Engineer: The target is an anti-anti-sigma factor from Caulobacter: MGNGLSNISEYTVKLSGSLTVATIAEAYQSLVTGLDRGEPVVVDLDAVVEADLTLAQLLESARRTAAERGQALRLEKPAEGAVLQVLERGGFLDPGDADRVHFWCGEQ

The starting antibody Fv is: VH: EVQLVQSGAEVKKPGASVKVSCKASGYTFTNGLMHWVRQAPGQGLEWIGGIATFDGNTIYRRKFQGRVTMTADTSTSTVYMELSSLRSEDTAVYYCARTKKDYIDYWGQGTLVTVSS VL: DVQVTQSPSSLSASVGDRVTITCRSSQSLEQEFFRNGLSWYLHKPGKAPQLLIYEISNRASGVPDRFSGSGSGTDFTLTISSLQPEDFATYYCMQGYESPYTFGQGTKVEIK

This is the structural model for those sequences.
Amino acid sequence: MGNGLSNISEYTVKLSGSLTVATIAEAYQSLVTGLDRGEPVVVDLDAVVEADLTLAQLLESARRTAAERGQALRLEKPAEGAVLQVLERGGFLDPGDADRVHFWCGEQ
Amino acid sequence: EVQLVQSGAEVKKPGASVKVSCKASGYTFTNGLMHWVRQAPGQGLEWIGGIATFDGNTIYRRKFQGRVTMTADTSTSTVYMELSSLRSEDTAVYYCARTKKDYIDYWGQGTLVTVSS
Amino acid sequence: DVQVTQSPSSLSASVGDRVTITCRSSQSLEQEFFRNGLSWYLHKPGKAPQLLIYEISNRASGVPDRFSGSGSGTDFTLTISSLQPEDFATYYCMQGYESPYTFGQGTKVEIK
Repeated sequence: MGNGLSNISEYTVKLSGSLTVATIAEAYQSLVTGLDRGEPVVVDLDAVVEADLTLAQLLESARRTAAERGQALRLEKPAEGAVLQVLERGGFLDPGDADRVHFWCGEQ
Repeated sequence: EVQLVQSGAEVKKPGASVKVSCKASGYTFTNGLMHWVRQAPGQGLEWIGGIATFDGNTIYRRKFQGRVTMTADTSTSTVYMELSSLRSEDTAVYYCARTKKDYIDYWGQGTLVTVSS
Repeated sequence: DVQVTQSPSSLSASVGDRVTITCRSSQSLEQEFFRNGLSWYLHKPGKAPQLLIYEISNRASGVPDRFSGSGSGTDFTLTISSLQPEDFATYYCMQGYESPYTFGQGTKVEIK
């Protein structure tokens, strides 16, 4: 509908590859780097090919942290593929937490 | 240099409302959360809540839920806190405070609100 | 809610003394991700609070190096290595890990 805030810069955190308990450390560092900037952060999951519950827990923790800091954090696109399957199995899409569901599934 | 300049002292009767302003300068106003913190006489610091100036989202401490409203005006770089249904225990100095990450790096000068019958 | 408790409530010390103030949280502030929300503030009557230490151990700009912070888990300390006359104040720790953000009850430091 309207354009909103066209002059606000956003920082993109692009995550890729296998994001599981054994490999999540680089994703965590990328998110810390992004969040420490203080600007709005957009997380791009398009290149993620494998995930387990650790990725869901990481991004849920990031979402809550950004909210506490007054910092915008969103996904570039709604979760899909392997990430969506992890969320469904892990109960992250339960309707009792509307903010979490909106983060993962979008209401755009 | 970062500055947070608050409106002047207020004297109110019980049951009234007060609206305190906090004008920010010296940084990008839409970055981060603006806290409100108070100190009643002889007491410690108490967090009231905060507003994300980027999108206007608020987080309030439960004891103030329903009595406090925080708003932001990006055109004037000003945050407001309104506290309603005032009681004598709401007498305090009220501070706006800028958040960086998870700590407060700059404080306003404080606004004394006195509630007396 | 995370509570933080300071000790002592007050103390008296001489110029040159080493002073240590402790802050204990009701739960660990070092959870799995994004965990650094313990800070220290100095507050003098008639003035706004002033940041001393952020993220447990980092001194804020302009804070003298006699101030240091340390700790982990639930136990944190502020140390003043050589107390100066201008250090008379009330000191607060704050947890900014999760809302509601909470301050310790304060430690009043008096110079003998």

Analyst: Every structure and outcome here is a computed prediction, with nothing measured in a lab.

Engineer: With each chain numbered sequentially and the starting design as the reference, does heavy-chain Y103P + light-chain Q31D hurt or help binding?

Analyst: It is predicted to hurt. Proline replaces an aromatic ring and restricts the CDR-H3 backbone, while CDR-L1 gains a negative charge. Neither the reference nor the mutant has a reliable placement on the target, so contacts cannot explain the loss.

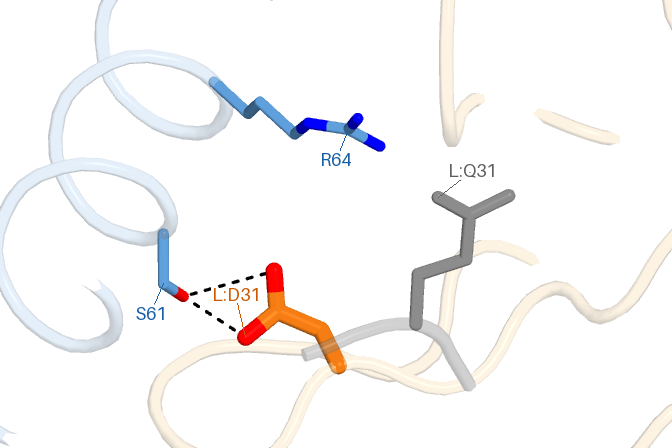
Light-chain Q31D near target S61 and R64, with the old binder laid onto the new pose, the old side chain gray, the new one orange and target residues blue. In every panel, a dashed line is a polar contact in that particular model; the text follows the consensus of the predictions, so the two can differ.

Engineer: How does heavy-chain F54Y + light-chain E98S change affinity?

Analyst: It lowers predicted affinity. The CDR-H2 ring gains a hydroxyl and CDR-L3 loses a charge, but the docking remains too uncertain to assign partners to either.

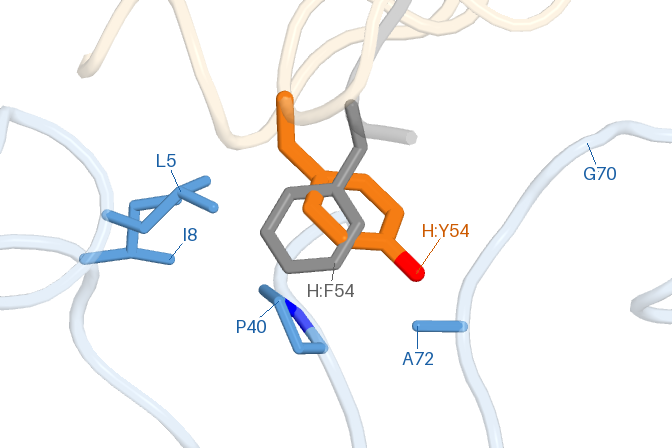
Heavy-chain F54Y with target L5, I8, P40, G70 and A72.

Engineer: Does heavy-chain N31G + G32Y give better affinity than the reference has?

Analyst: No, modelled affinity is poorer. The pair shifts a glycine along CDR-H1 and puts a bulky ring in its former place. That could reshape the loop, though there is no dependable pose to show it.

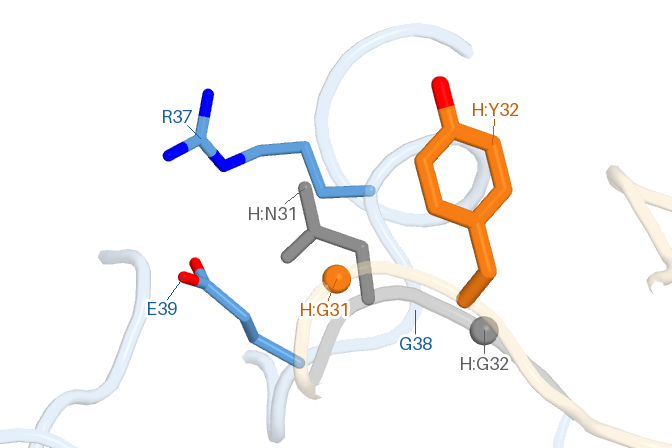
Heavy-chain N31G + G32Y near target R37, G38 and E39, with the old binder laid onto the new pose.

Engineer: Does the heavy-chain G32D mutant bind more tightly than the reference?

Analyst: No, binding is expected to be weaker. The placement is still unresolved, but this substitution stands alone, so the loop may need glycine's small size or backbone freedom here.

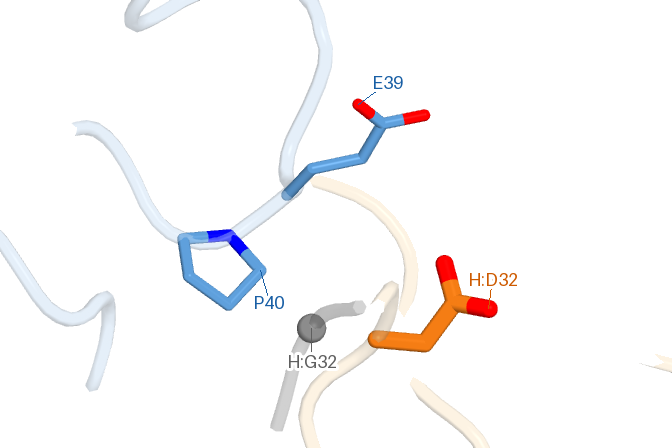
Heavy-chain G32D near target E39 and P40, with the old binder superimposed on the new pose.

Engineer: Tell me whether light-chain S99Y hurts or helps binding.

Analyst: It hurts, in the prediction. A small polar residue in CDR-L3 becomes a large aromatic one. Crowding is possible, but neither complex is certain enough to confirm it.

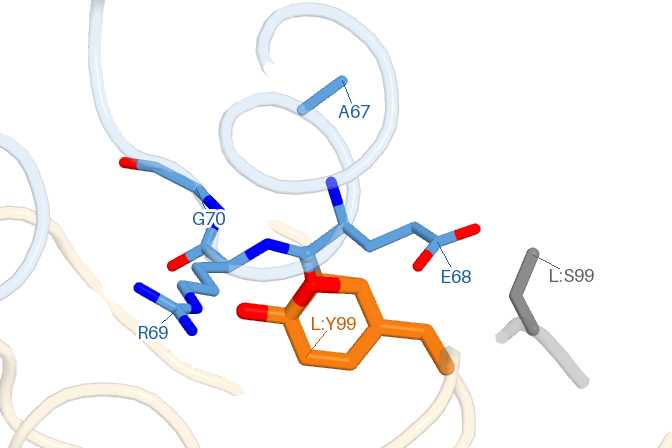
Light-chain S99Y with target A67, E68, R69 and G70.

Engineer: What does light-chain E98N do to affinity?

Analyst: It lowers computed affinity, again without a settled pose. Both mutants that remove this CDR-L3 glutamate fare worse, which hints that its charge or length is useful.

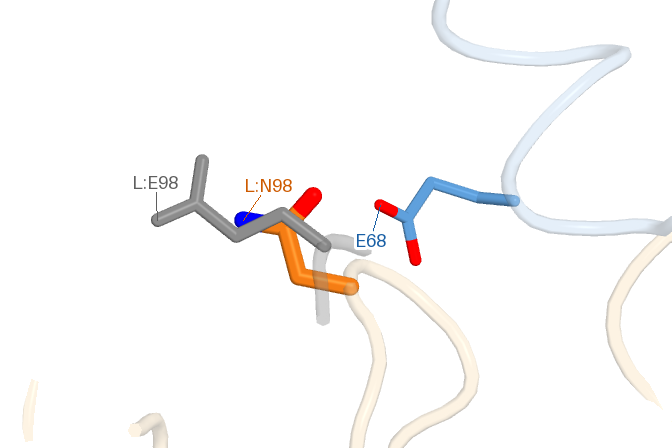
Light-chain E98N with target E68.

Engineer: Does heavy-chain G32T + light-chain Y101I improve on the reference's affinity?

Analyst: No, predicted affinity is poorer. Branched side chains replace the CDR-H1 glycine and a CDR-L3 ring. That fits a preference for the glycine, but the effects cannot be separated and the contacts are unreliable.

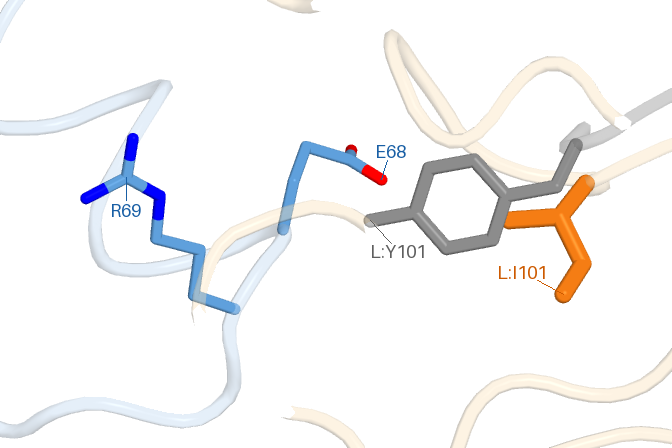
Light-chain Y101I with target E68 and R69.

Engineer: Is binding tighter with heavy-chain F54M + K101P?

Analyst: No, it is modelled as weaker. CDR-H2 trades a ring for a flexible side chain, and CDR-H3 trades a positive charge for rigid proline. With no trustworthy docking, the cause stays open.

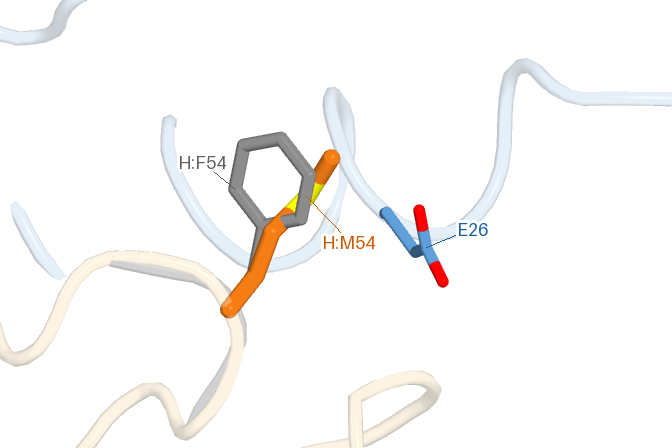
Heavy-chain F54M near target E26, with the old binder laid onto the new pose.

Engineer: Does light-chain F34E + Y101L help or hurt?

Analyst: It is predicted to hurt binding, so the starting design is still the reference. CDR-L1 and CDR-L3 each lose a ring, and glutamate is much harder to bury than phenylalanine. The uncertain poses cannot show whether that is the reason.

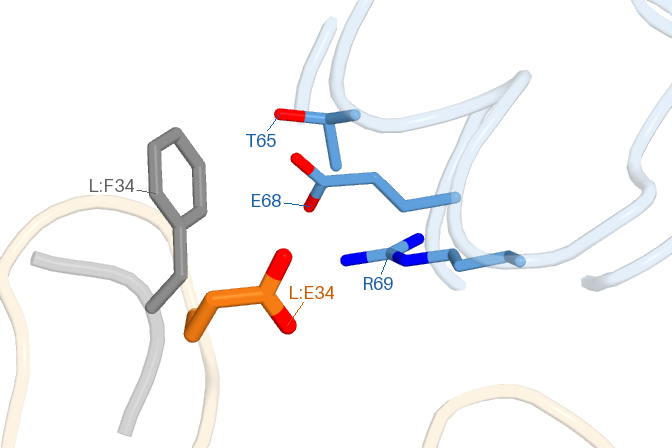
Light-chain F34E near target T65, E68 and R69, with the old binder superimposed on the new pose.

Engineer: How does heavy-chain I59R + D102E change affinity?

Analyst: It raises predicted affinity greatly, and this mutant becomes the reference. The complex now has a well-defined pose. Heavy-chain R59 in CDR-H2 hydrogen-bonds to the backbone of target A67, and heavy-chain E102 in CDR-H3 forms a salt bridge with target R69. Arginine offers hydrogen-bond donors that isoleucine lacks, and glutamate carries aspartate's charge farther out. Either could help anchor the binder, and neither can be credited alone.

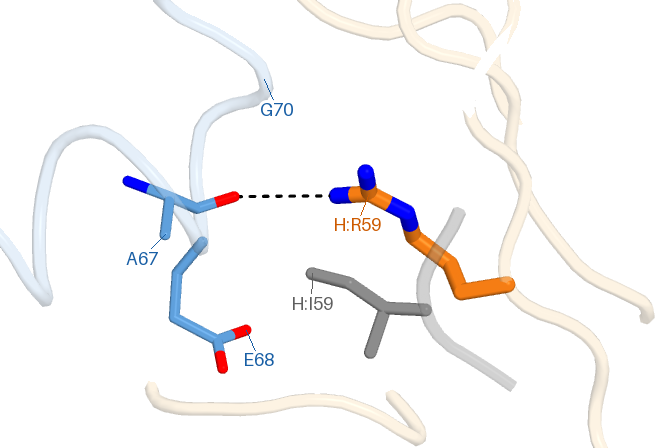
Heavy-chain I59R with target A67, E68 and G70.

Engineer: Does heavy-chain K101R + E102T give better affinity than this new reference?

Analyst: No, computed affinity is far poorer. Heavy-chain K101 lies against target D36 and R69, forming a salt bridge with the aspartate. Arginine keeps that bridge, adds a backbone hydrogen bond to the same residue and rests on target V32 and L35. Threonine, however, gives up the bridge to target R69 and only grazes target T65.

The pose also shifts. Heavy-chain N31 leaves target G38, heavy-chain A52 and F54 leave target G70, and the phenylalanine moves onto target S9, E39 and P40. The lost charge pair is a plausible cause, though the arginine may contribute.

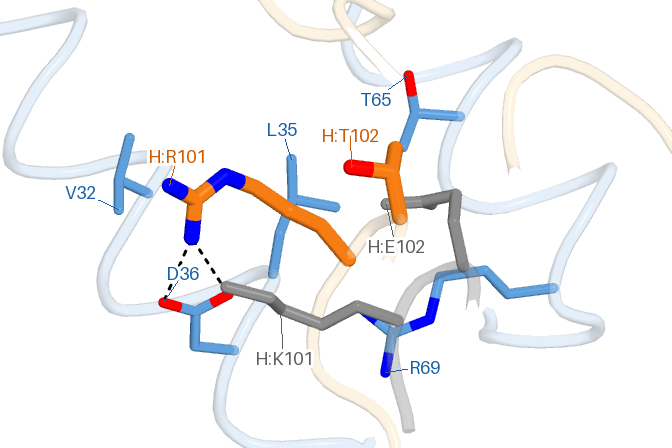
Heavy-chain K101R + E102T with target V32, L35, D36, T65 and R69.

Engineer: Does the light-chain Q31E mutant bind more tightly than the reference?

Analyst: Yes, it is predicted to, and it becomes the reference. Neither glutamine nor glutamate at this CDR-L1 position holds a lasting contact with the target, so contacts do not explain the gain. A longer-range electrostatic effect is conceivable, but the earlier mutant with aspartate here fared worse, albeit in another background and alongside a proline substitution.

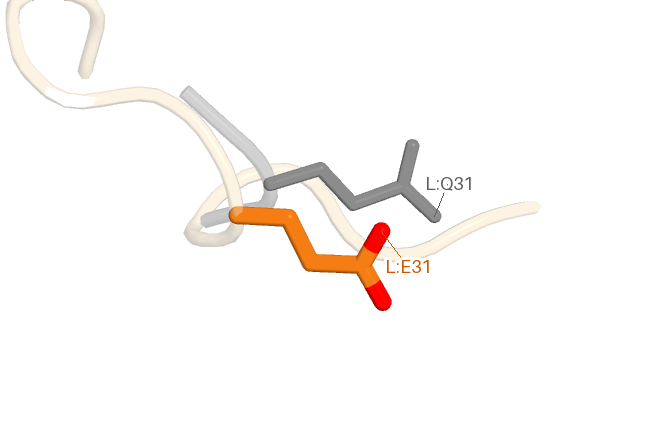
Light-chain Q31E, with no target residue close enough to be drawn.

Engineer: Say whether heavy-chain N31T + F54H hurts or helps binding.

Analyst: Neither, by the prediction, so the reference stays. In CDR-H1, threonine sits against target G38 and E39 just as asparagine does. In CDR-H2, phenylalanine covers target G70, Q71 and A72, whereas histidine keeps the glutamine contact and hydrogen-bonds to the glycine's backbone. The polar bond may offset the lost packing.

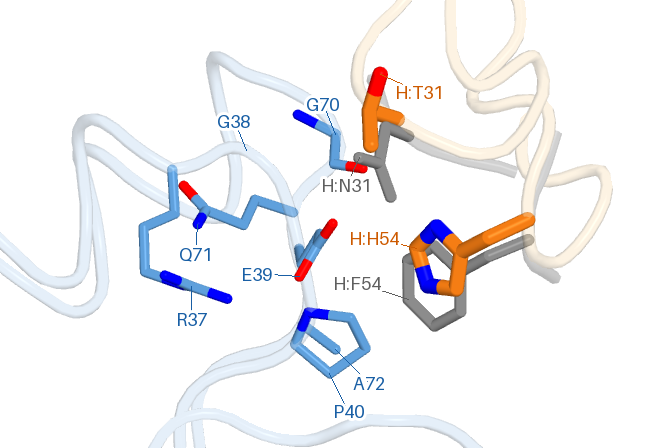
Heavy-chain N31T + F54H with target R37 through P40 and G70 through A72.

Engineer: How is affinity affected by heavy-chain F54I + K100I?

Analyst: Modelled affinity rises, and both substitutions join the reference. Heavy-chain position 54 moves from target G70, Q71 and A72 to target I8 and P40, nonpolar partners that suit isoleucine. In CDR-H3, heavy-chain K100 has no stable partner, while its replacement brushes target D36, R37, G38 and R69.

Better hydrophobic packing could explain the gain, as could removing a positive charge near target arginines. It comes despite apparent costs: light-chain S99 and Y101 lose hydrogen bonds to target E68, and heavy-chain K101 now sits close to the like charge of target R69.

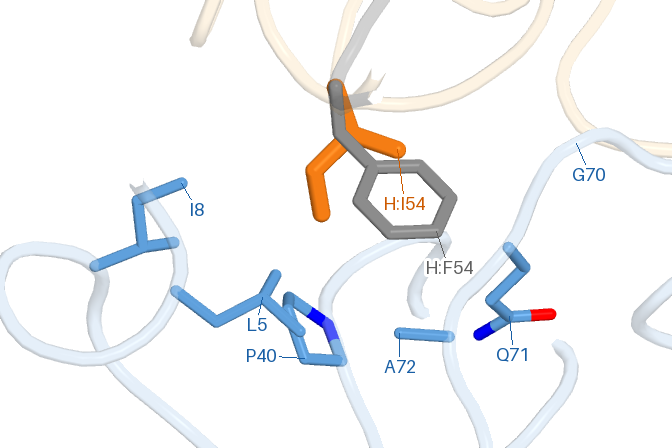
Heavy-chain F54I with target L5, I8, P40, G70, Q71 and A72.

Engineer: Does light-chain F33H give better affinity than the reference has?

Analyst: No, expected affinity is about equal, and the phenylalanine stays. This CDR-L1 ring lies across target Y28, Q57, L58 and S61, with a backbone hydrogen bond to the tyrosine. Histidine retains that bond and the packing against target L58 and S61, which may be the contacts that matter most.

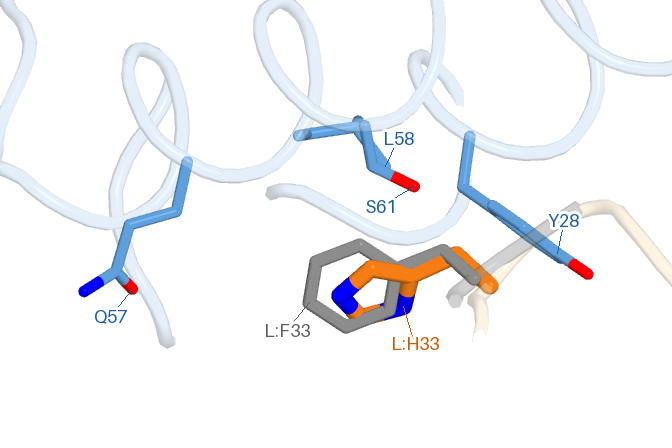
Light-chain F33H with target Y28, Q57, L58 and S61.

Engineer: Does heavy-chain G32Q make the binder hold the target more tightly?

Analyst: No, predicted binding is weaker. The glycine lightly touches target G38, R69 and G70, while glutamine finds no consistent partner. Heavy-chain L33 loses its packing against target G70, as does heavy-chain K101 against target D36.

There are compensations: heavy-chain R59 gains a hydrogen bond to the backbone of target A67 and a salt bridge with target E68, light-chain Y101 bonds to that glutamate's backbone, and heavy-chain K101 escapes the charge of target R69. They evidently fall short. Every mutant replacing this glycine has fared worse, suggesting that a side chain here disturbs the loop's fit.

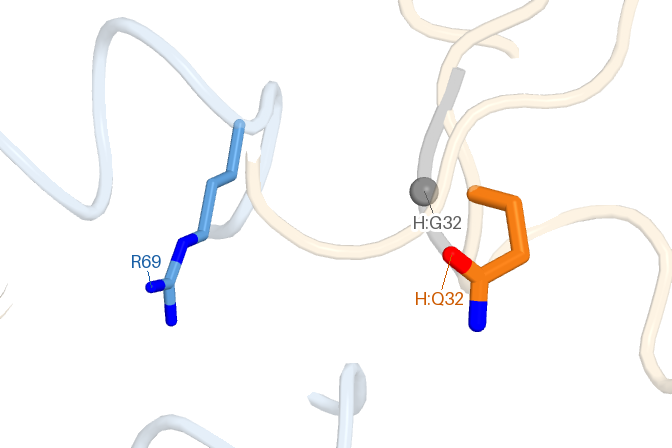
Heavy-chain G32Q with target R69.

Engineer: Does light-chain F33L hurt or help binding?

Analyst: Neither, as modelled, and the reference is unchanged. Leucine loses the ring's packing against target Y28 and Q57 but still meets target L58 and S61. It keeps the backbone hydrogen bond to target Y28 and adds one to target S61, so aromaticity seems dispensable here.

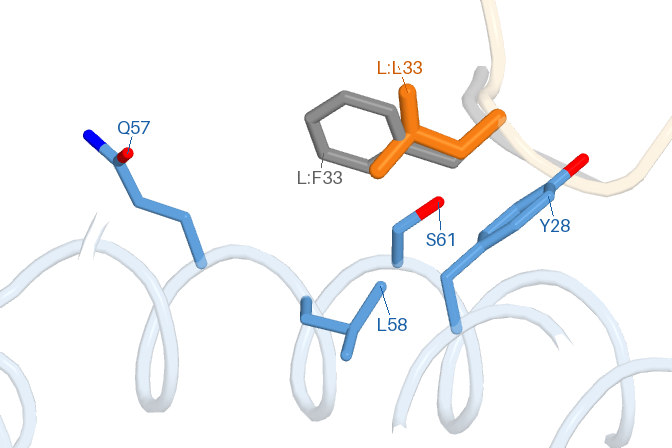
Light-chain F33L with target Y28, Q57, L58 and S61.

Engineer: How does heavy-chain N31I change affinity?

Analyst: It leaves predicted affinity about the same, so asparagine stays. Both side chains rest against target G38 and E39, as threonine does. This CDR-H1 contact appears not to depend on polarity.

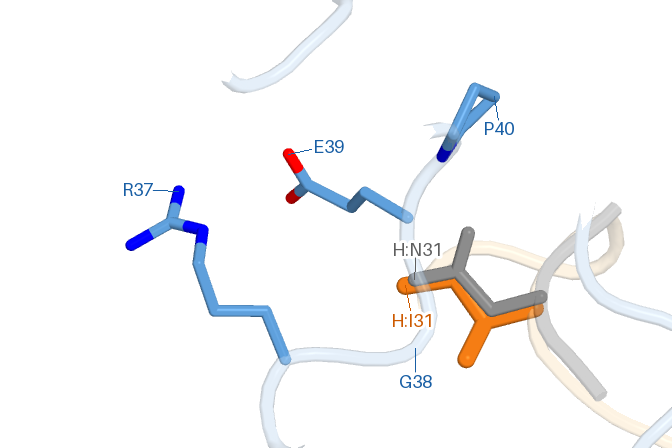
Heavy-chain N31I with target R37, G38, E39 and P40.

Engineer: Which design comes out best overall?

Analyst: The one carrying heavy-chain F54I + I59R + K100I + D102E and light-chain Q31E. It has a confidently modelled interface and is predicted to bind far better than the start. Its sequence is: VH: EVQLVQSGAEVKKPGASVKVSCKASGYTFTNGLMHWVRQAPGQGLEWIGGIATIDGNTRYRRKFQGRVTMTADTSTSTVYMELSSLRSEDTAVYYCARTIKEYIDYWGQGTLVTVSS VL: DVQVTQSPSSLSASVGDRVTITCRSSQSLEEEFFRNGLSWYLHKPGKAPQLLIYEISNRASGVPDRFSGSGSGTDFTLTISSLQPEDFATYYCMQGYESPYTFGQGTKVEIK

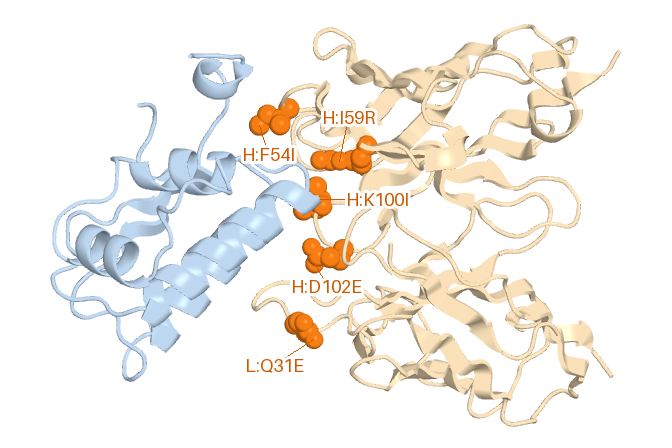
The whole final complex, with the target pale blue, the binder pale orange and side chains that differ from the start as orange spheres.

Engineer: What does this target want from a binder?

Analyst: The predictions favor hydrophobic packing on its helices, with matched charges alongside. Light-chain F34 lies among target Y28, L31, V32, L35, L58, S61, A62 and T65, a largely nonpolar patch suited to a big ring. Beside it, light-chain position 33 accepts phenylalanine, histidine or leucine. Light-chain R35 hydrogen-bonds to target T65, and light-chain S99 makes a backbone hydrogen bond with target E68. In CDR-H3, heavy-chain K101 and E102 supply opposite charges for target D36 and R69, respectively.

Against the target's loops, the predictions favor glycine at heavy-chain position 32, with heavy-chain L33 and A52 lying on target G70 and heavy-chain I54 on target I8 and P40. Heavy-chain position 31 is tolerant. Heavy-chain I54 and I100 are supported only as a pair, as are heavy-chain R59 and E102, and that arginine shows no steady contact in the final complex. Light-chain E31 is favored without a direct partner.

The predictions argue against adding a side chain at heavy-chain position 32 and, most strongly, against the heavy-chain K101R + E102T exchange. On the less certain evidence of the starting design, they also favor keeping light-chain E98 and avoiding a bulky ring at light-chain position 99.